Interviewer: The target is a bacterial cytochrome c: MIGQGAYTARCASCHGKNLQGEPNWRQRRPDGALPAPPHDRTGHSWHHPDKTLFDITKKGGQHNAPPGFVSRMPGFESLMSDKEIHAVLAYIKSRWPAEIRERQAGINSRAR

The starting design is an 86-residue minibinder: MTVFEFEGIIDGERARLGLAKKPDSPTALVMLIVTNENDRIPWWTIFEVRTEGMSDDELLRELAEFADEDGFRPSSSRRHDGPLFQ

Backbone model:
């Protein structure tokens, strides 16, 4: 429940109540930034290990980004505790099909 | 520094997947960068993997196993000593 509440309060306005992302999320906005991607299987958040997901959520979408990537996702370190960030990520993962959770778990096992 | 780079496809999109290890580091950096036909990066991921005690052949195997598990399909590869994805 903590994770769902935090997701609703902090994430859903951009990433969608049903984790579906913003319309046309693959198309760059006029300012060059991408809209919020889905957090379901059609997006790419499951390609990240847990540490990377945590760091992006805490520090923002531009943290450690490669050259040429532009994100408008803010960091939540001043709005969410580490416990709340972990809970939000657990909620997002709970919405994934089992096969996607298993693939992301494999990525986690290789990351430090 | 030892660098292995794959070019390939993930989720139907062109991508580069690489591993870079500095001498004497216990970890290597792994980075995946997806690039669409408009030369922008719609997403990427980055993380470190433990590589203590691994030979260059073991590093390459680790990257190849990650690629297979993540659904990245390589089409070409190379090894060099420069920066990752220069």
């Amino acid at each position: 429940m903590i994770g769902q509440g935090a997701y609703t309060a902090r994430c859903a306005s951009c990433h969608g109540k049903n984790l579906q992302g913003e319309p046309n999320w693959r198309q760059r906005r006029p300012d060059g930034a991408l809209p919020a991607p889905p957090h379901d299987r059609t997006g790419h958040s499951w390609h990240h290990p847990d540490k990377t997901l945590f760091d992006i959520t805490k520090k923002g979408g531009q943290h450690n980004a490669p050259p040429g990537f532009v994100s408008r996702m803010p960091g939540f370190e001043s709005l969410m505790s580490d416990k709340e960030i972990h809970a939000v990520l657990a909620y997002i993962k709970s919405r994934w099909p089992a096969e996607i959770r298993e693939r992301q778990a494999g990525i986690n096992s290789r990351a430090r | 520094m030892t660098v292995f780079e794959f070019e390939g496809i993930i989720d139907g999109e062109r991508a580069r997947l690489g591993l870079a290890k500095k001498p004497d580091s216990p970890t290597a950096l792994v980075m995946l960068i997806v690039t669409n036909e408009n030369d922008r990066i719609p997403w990427w991921t980055i993380f470190e993997v433990r590589t203590e005690g691994m030979s260059d052949d073991e590093l390459l195997r680790e990257l190849a196993e990650f690629a297979d598990e993540d659904g990245f399909r390589p089409s070409s590869s190379r090894r060099h000593d420069g920066p990752l994805f220069q």

Where do they meet?

Designer: Mainly along the binder's fourth strand and first helix. The strand runs past the target's Asn64 to Phe69 loop and its His44, His47 and His48. The helix faces the target's Gly106, Ile107 and Arg110. Every structure and outcome here is a computational prediction about the interface, not a measurement.

Interviewer: Suppose the first trial introduces Glu69Leu into the binder. What happens to binding?

Designer: It would likely improve greatly. This helix position gives up a salt bridge to the target's Arg110, but leucine lies against Ile107 as well as Gly106, suggesting that the patch prefers a nonpolar partner. This variant becomes the reference, the design that edits are made on and compared with.

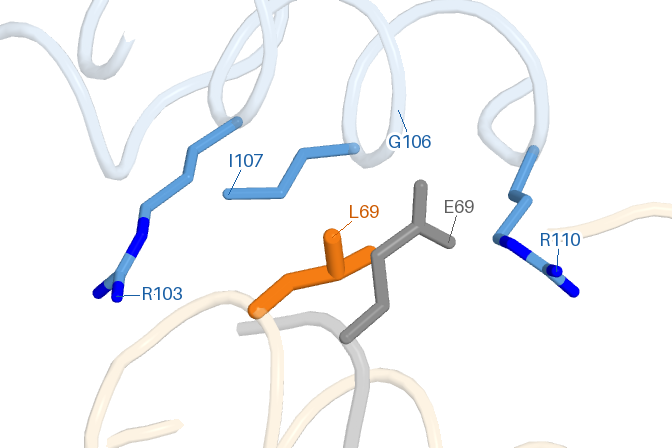
Glu69Leu, with the old side chain gray, the new one orange, and the target's Arg103, Gly106, Ile107 and Arg110 blue. Each close-up shows one of several predicted models, with close polar atoms joined by dashes; some don't hold up in repeat predictions, and the text doesn't count them.

Interviewer: Does Ile46Lys reduce binding?

Designer: No, predicted binding holds. This strand position hydrogen-bonds to the target's Thr52 through its backbone, which lysine does equally. An added bond to the backbone of the target's Asn64 brings no clear benefit, so the reference stays.

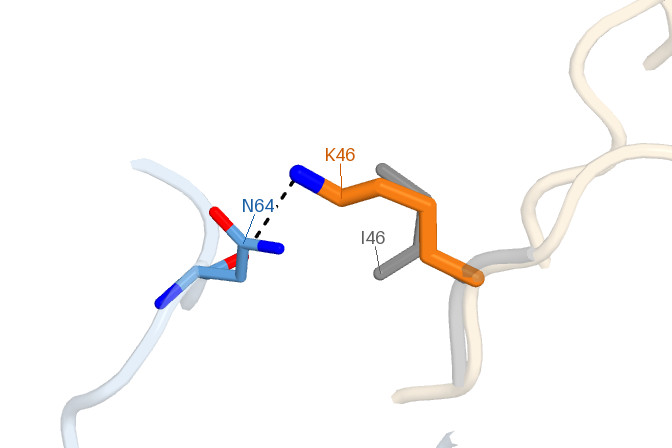
Ile46Lys beside the target's Asn64.

Interviewer: In what direction, if any, would Pro42Glu move binding?

Designer: Upward, by prediction. Proline only grazes the target, whereas glutamate forms a salt bridge with its Arg28, and the backbone of the binder's Ile41 also bonds to that arginine. This pairing probably explains the gain. The edit is kept.

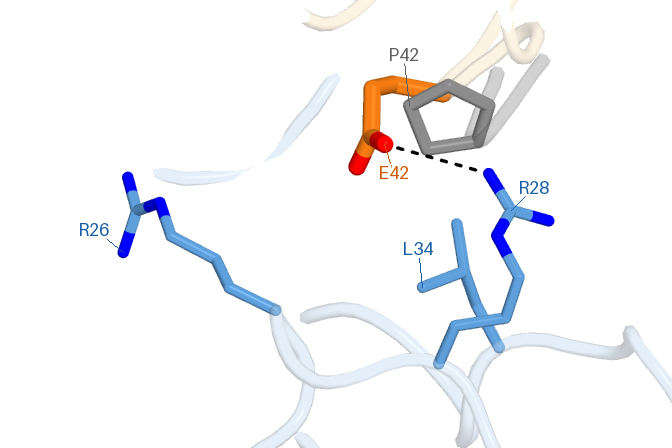
Pro42Glu with the target's Arg26, Arg28 and Leu34.

Interviewer: Suppose Phe47Tyr and Arg50Asn go in together?

Designer: Binding would probably weaken. Tyrosine adds a hydrogen bond to the backbone of the target's His47 and touches Ile107, but asparagine loses most of arginine's contact with the target's Arg112. Neither edit can be blamed separately, and both are dropped.

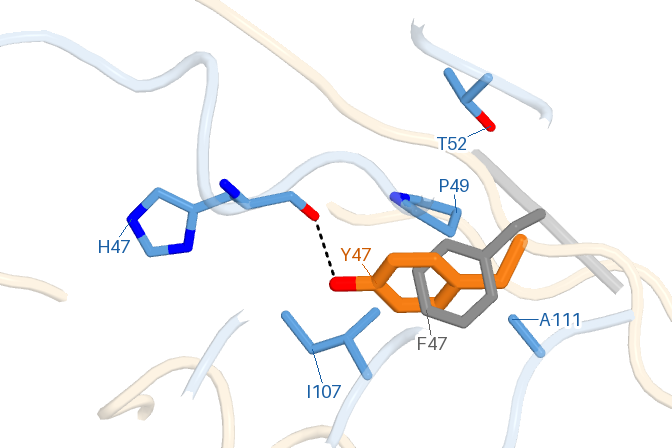
Phe47Tyr among the target's His47, Pro49, Thr52, Ile107 and Ala111.

Interviewer: Does Ile46Tyr reduce binding?

Designer: Yes, the predicted loss is large. The backbone bond survives, and tyrosine even adds contacts with the target's Thr52 and Asn64. The binder's Leu69 loses a backbone bond to the target's Arg103, but the contacts don't readily explain so steep a fall. Isoleucine stays.

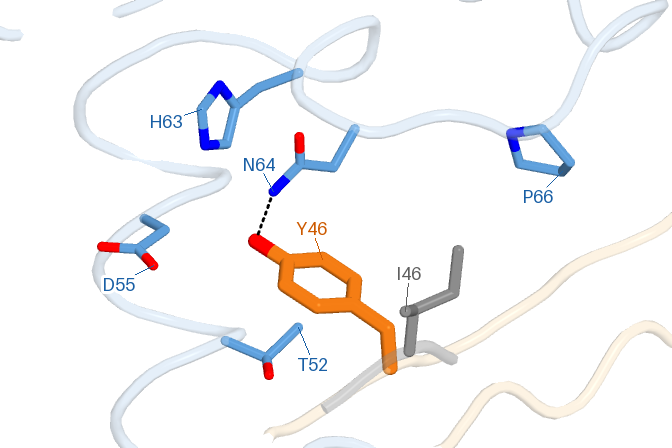
Ile46Tyr near the target's Thr52, Asp55 and Asn64.

Interviewer: Which way, if any, would Gly71Glu move binding?

Designer: Neither; it is expected to stay put. From a binder loop, glutamate makes a salt bridge with the target's Arg103 but also approaches its Glu99. Attraction and repulsion may cancel. The edit is not kept.

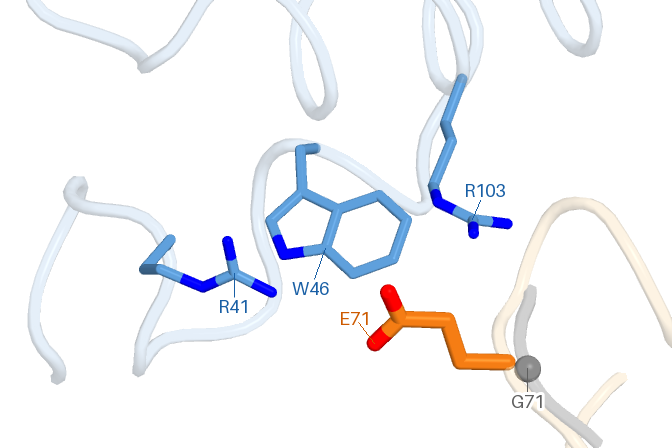
Gly71Glu with the target's Arg41, Trp46 and Arg103.

Interviewer: What would happen with Trp44Val?

Designer: Binding would probably weaken. From the fourth strand, tryptophan spreads across the target's Ile56, Asn64, Ala65, Pro66 and Phe69. Valine reaches only Pro66 and seems too small to cover that surface, so tryptophan remains.

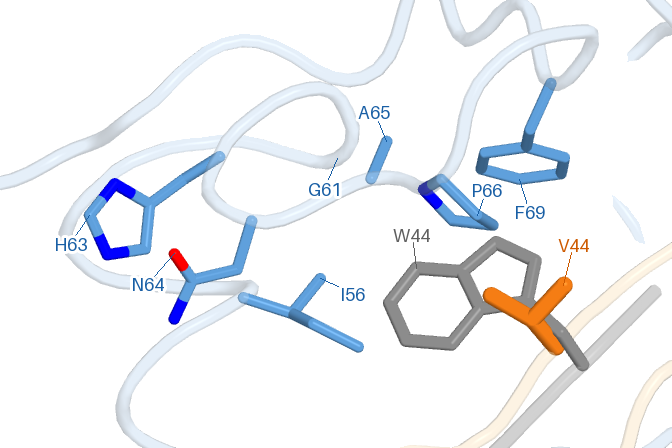
Trp44Val facing the target's Ile56, Asn64, Ala65, Pro66 and Phe69.

Interviewer: Does combining Ile41Gln with Glu48Tyr reduce binding?

Designer: Yes, sharply, in the prediction. In the reference, the binder's Ile41 rests on the target's Pro66 and Phe69, while its Glu48 just brushes the target's Ala111 and Arg112. The variant cannot be placed reliably, so its contacts are unknown and either edit could be responsible. Neither is kept.

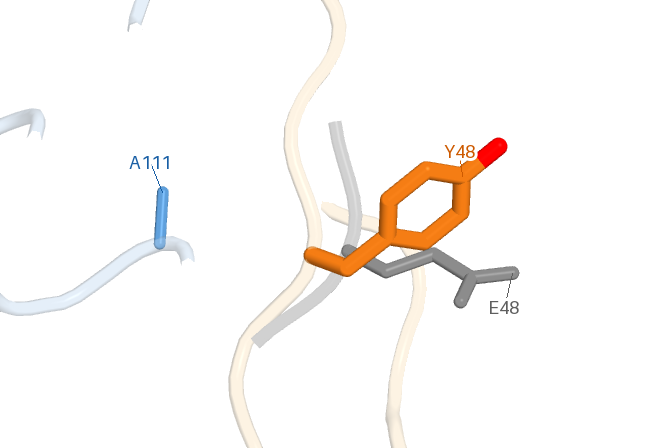
Glu48Tyr near the target's Ala111, with the variant laid onto the reference's pose.

Interviewer: In what direction would Phe66Ala move binding?

Designer: Far downward, as modelled. The ring extends from the binder's helix onto the target's Ile107 and Arg110, and alanine hardly reaches the arginine. The binder's salt bridges to Arg110 also shift, with Glu62 letting go and Asp70 engaging. Lost nonpolar bulk is the likely cause, and the reference stands.

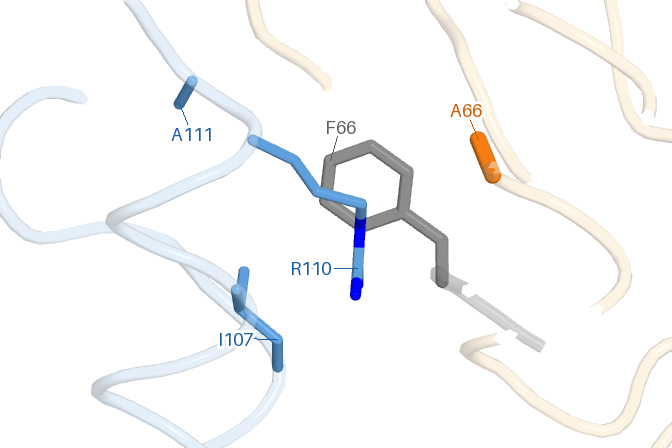
Phe66Ala opposite the target's Ile107, Arg110 and Ala111.

Interviewer: Suppose the edit is Trp44Leu?

Designer: Binding would likely weaken. Leucine keeps the target's Pro66 and Phe69 but misses Ile56, Asn64 and Ala65. Together with valine, this suggests that being hydrophobic is not enough and the ring's breadth matters. Tryptophan stays.

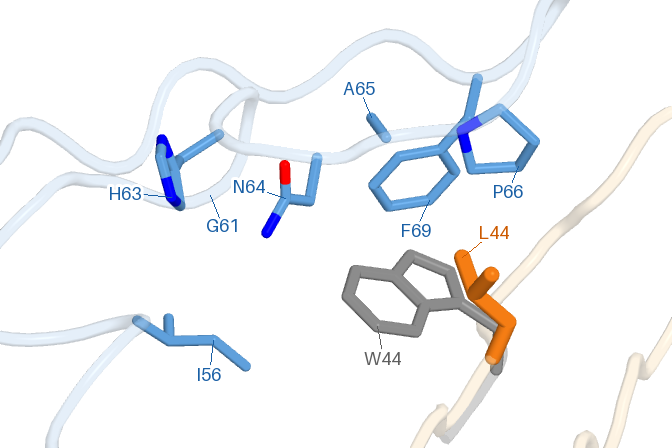
Trp44Leu facing the target's Ile56, Asn64, Ala65, Pro66 and Phe69.

Interviewer: Do Phe66Ile and Asp70Met together reduce binding?

Designer: No, they are predicted to increase it. Isoleucine holds on to the target's Arg110 but leaves Ile107, which methionine and the binder's Phe47 now touch. Methionine also lies against the target's His47, with a backbone hydrogen bond replacing aspartate's bond. The pair may give better nonpolar coverage, though neither edit earns the credit alone. Both enter the reference.

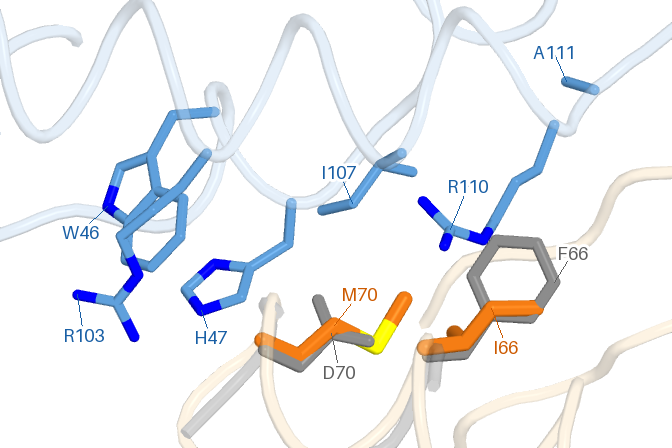
Phe66Ile and Asp70Met with the target's His47, Ile107 and Arg110.

Interviewer: Which way would Leu69Glu move binding now?

Designer: Downward, by prediction. Glutamate retains the target's Gly106 and the backbone bond to Arg103, but loses leucine's packing against Ile107 and Arg110. That again points to a nonpolar preference, and leucine remains.

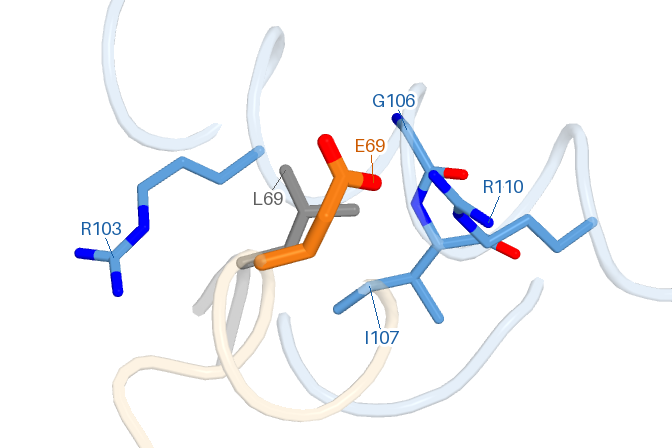
Leu69Glu beside the target's Arg103, Gly106, Ile107 and Arg110.

Interviewer: Suppose a trial introduces Asn36Asp. What happens?

Designer: Probably little change at all. This loop position goes from skimming the target's Arg28 to forming a salt bridge with it, while the binder's Glu42 loses its own. One partner apparently just replaces another, so the reference is unchanged.

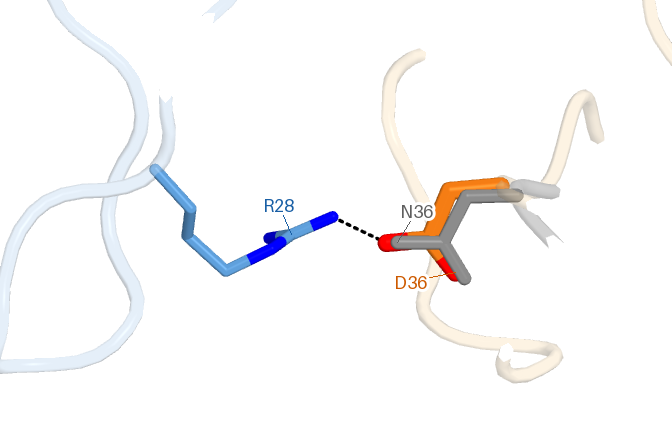
Asn36Asp beside the target's Arg28.

Interviewer: Does Glu42Leu with Leu69Asp reduce binding?

Designer: Yes, computed binding falls. Leucine at 42 cannot form the salt bridge with the target's Arg28. Aspartate at 69 gains one with the target's Arg110, but puts a charge against Gly106 and Ile107. Either edit could contribute, and both are left behind.

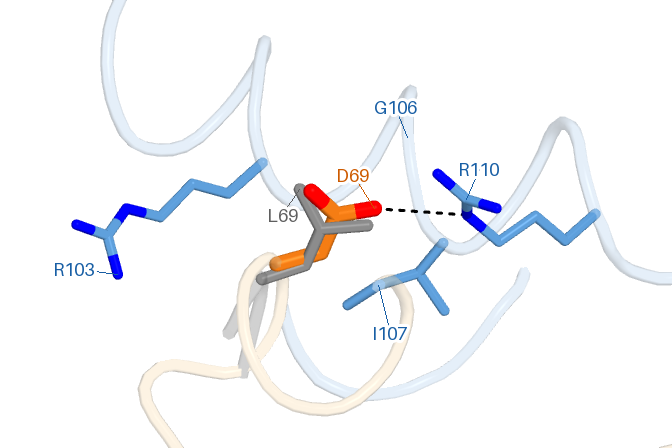
Leu69Asp with the target's Arg103, Gly106, Ile107 and Arg110.

Interviewer: In what direction, if any, would Ile46Gln move binding?

Designer: None to speak of, in the prediction. Like lysine, glutamine preserves the backbone bond to the target's Thr52. The position seems to accept flexible polar side chains, although tyrosine's ring fares badly. The reference keeps isoleucine.

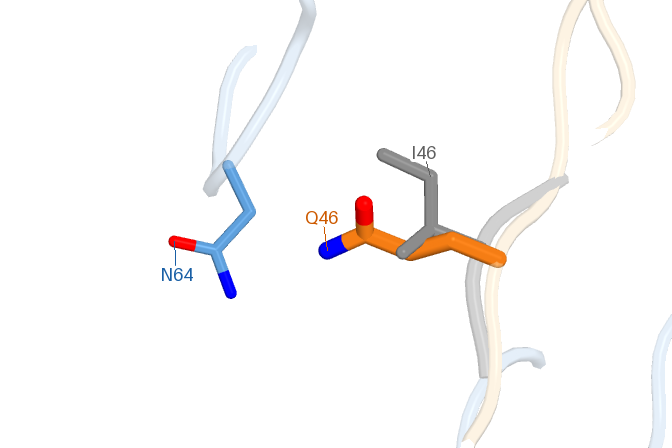
Ile46Gln near the target's Asn64.

Interviewer: Suppose Glu62Phe and Leu69Ser are introduced together?

Designer: Binding would probably weaken a great deal. Phenylalanine forfeits the helix's Glu62 salt bridge to the target's Arg110, and serine gives up leucine's packing on the target's Gly106, Ile107 and Arg110. Salt bridges to the target's Arg28 and Arg112 disappear too. The trial cannot separate the edits, and neither is kept.

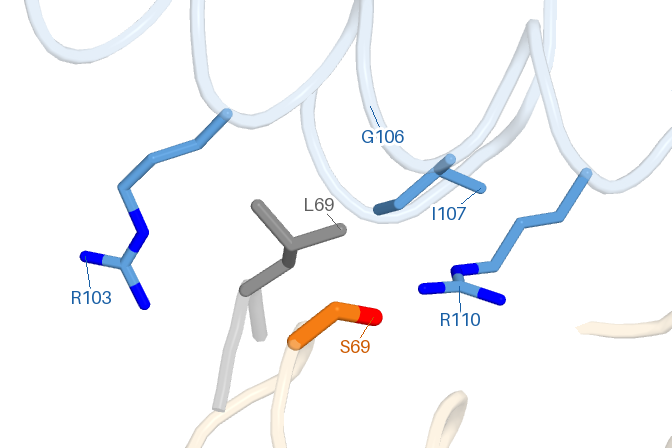
Leu69Ser opposite the target's Arg103, Gly106, Ile107 and Arg110.

Interviewer: Which design is best overall?

Designer: The one carrying Pro42Glu, Phe66Ile, Glu69Leu and Asp70Met: MTVFEFEGIIDGERARLGLAKKPDSPTALVMLIVTNENDRIEWWTIFEVRTEGMSDDELLRELAEIADLMGFRPSSSRRHDGPLFQ

It is predicted to bind far better than the start, and its interface is modelled with confidence.

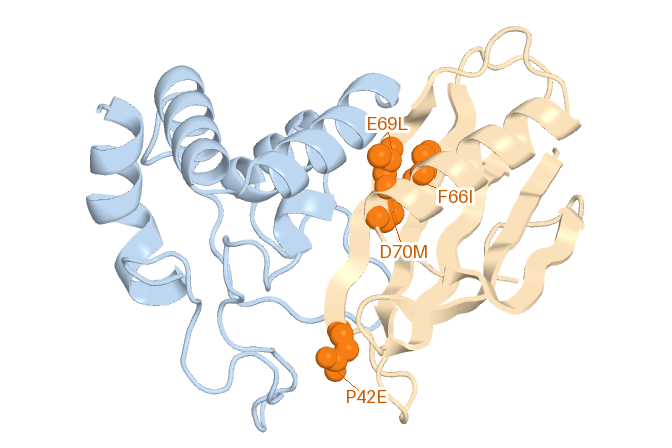
The final complex, with the target pale blue, the binder pale orange, and side chains that differ from the start as orange spheres.

Interviewer: What does this target want from a binder?

Designer: On the binder's helix, the predictions favor nonpolar side chains facing the target's Gly106, Ile107 and His47. Leu69 has the clearest support, while Ile66 and Met70 are supported as a pair. Nearby, the binder's Glu62 and Glu65 meet the charge of the target's Arg110.

On the fourth strand, they favor the broad ring of Trp44 over the target's Pro66 loop, and Glu42 as an acidic partner for the target's Arg28. The binder's Ile41, Phe47, Glu48 and Arg50 also line the interface, though their individual worth is unresolved. Position 46 bonds through its backbone and accepts isoleucine, lysine or glutamine.

The predictions argue against a smaller side chain at binder position 44, tyrosine at 46, alanine at 66, and glutamate, or probably other acidic or small polar residues, at 69. They also show little return from a salt bridge that displaces another, sits beside a like charge, or costs nonpolar packing.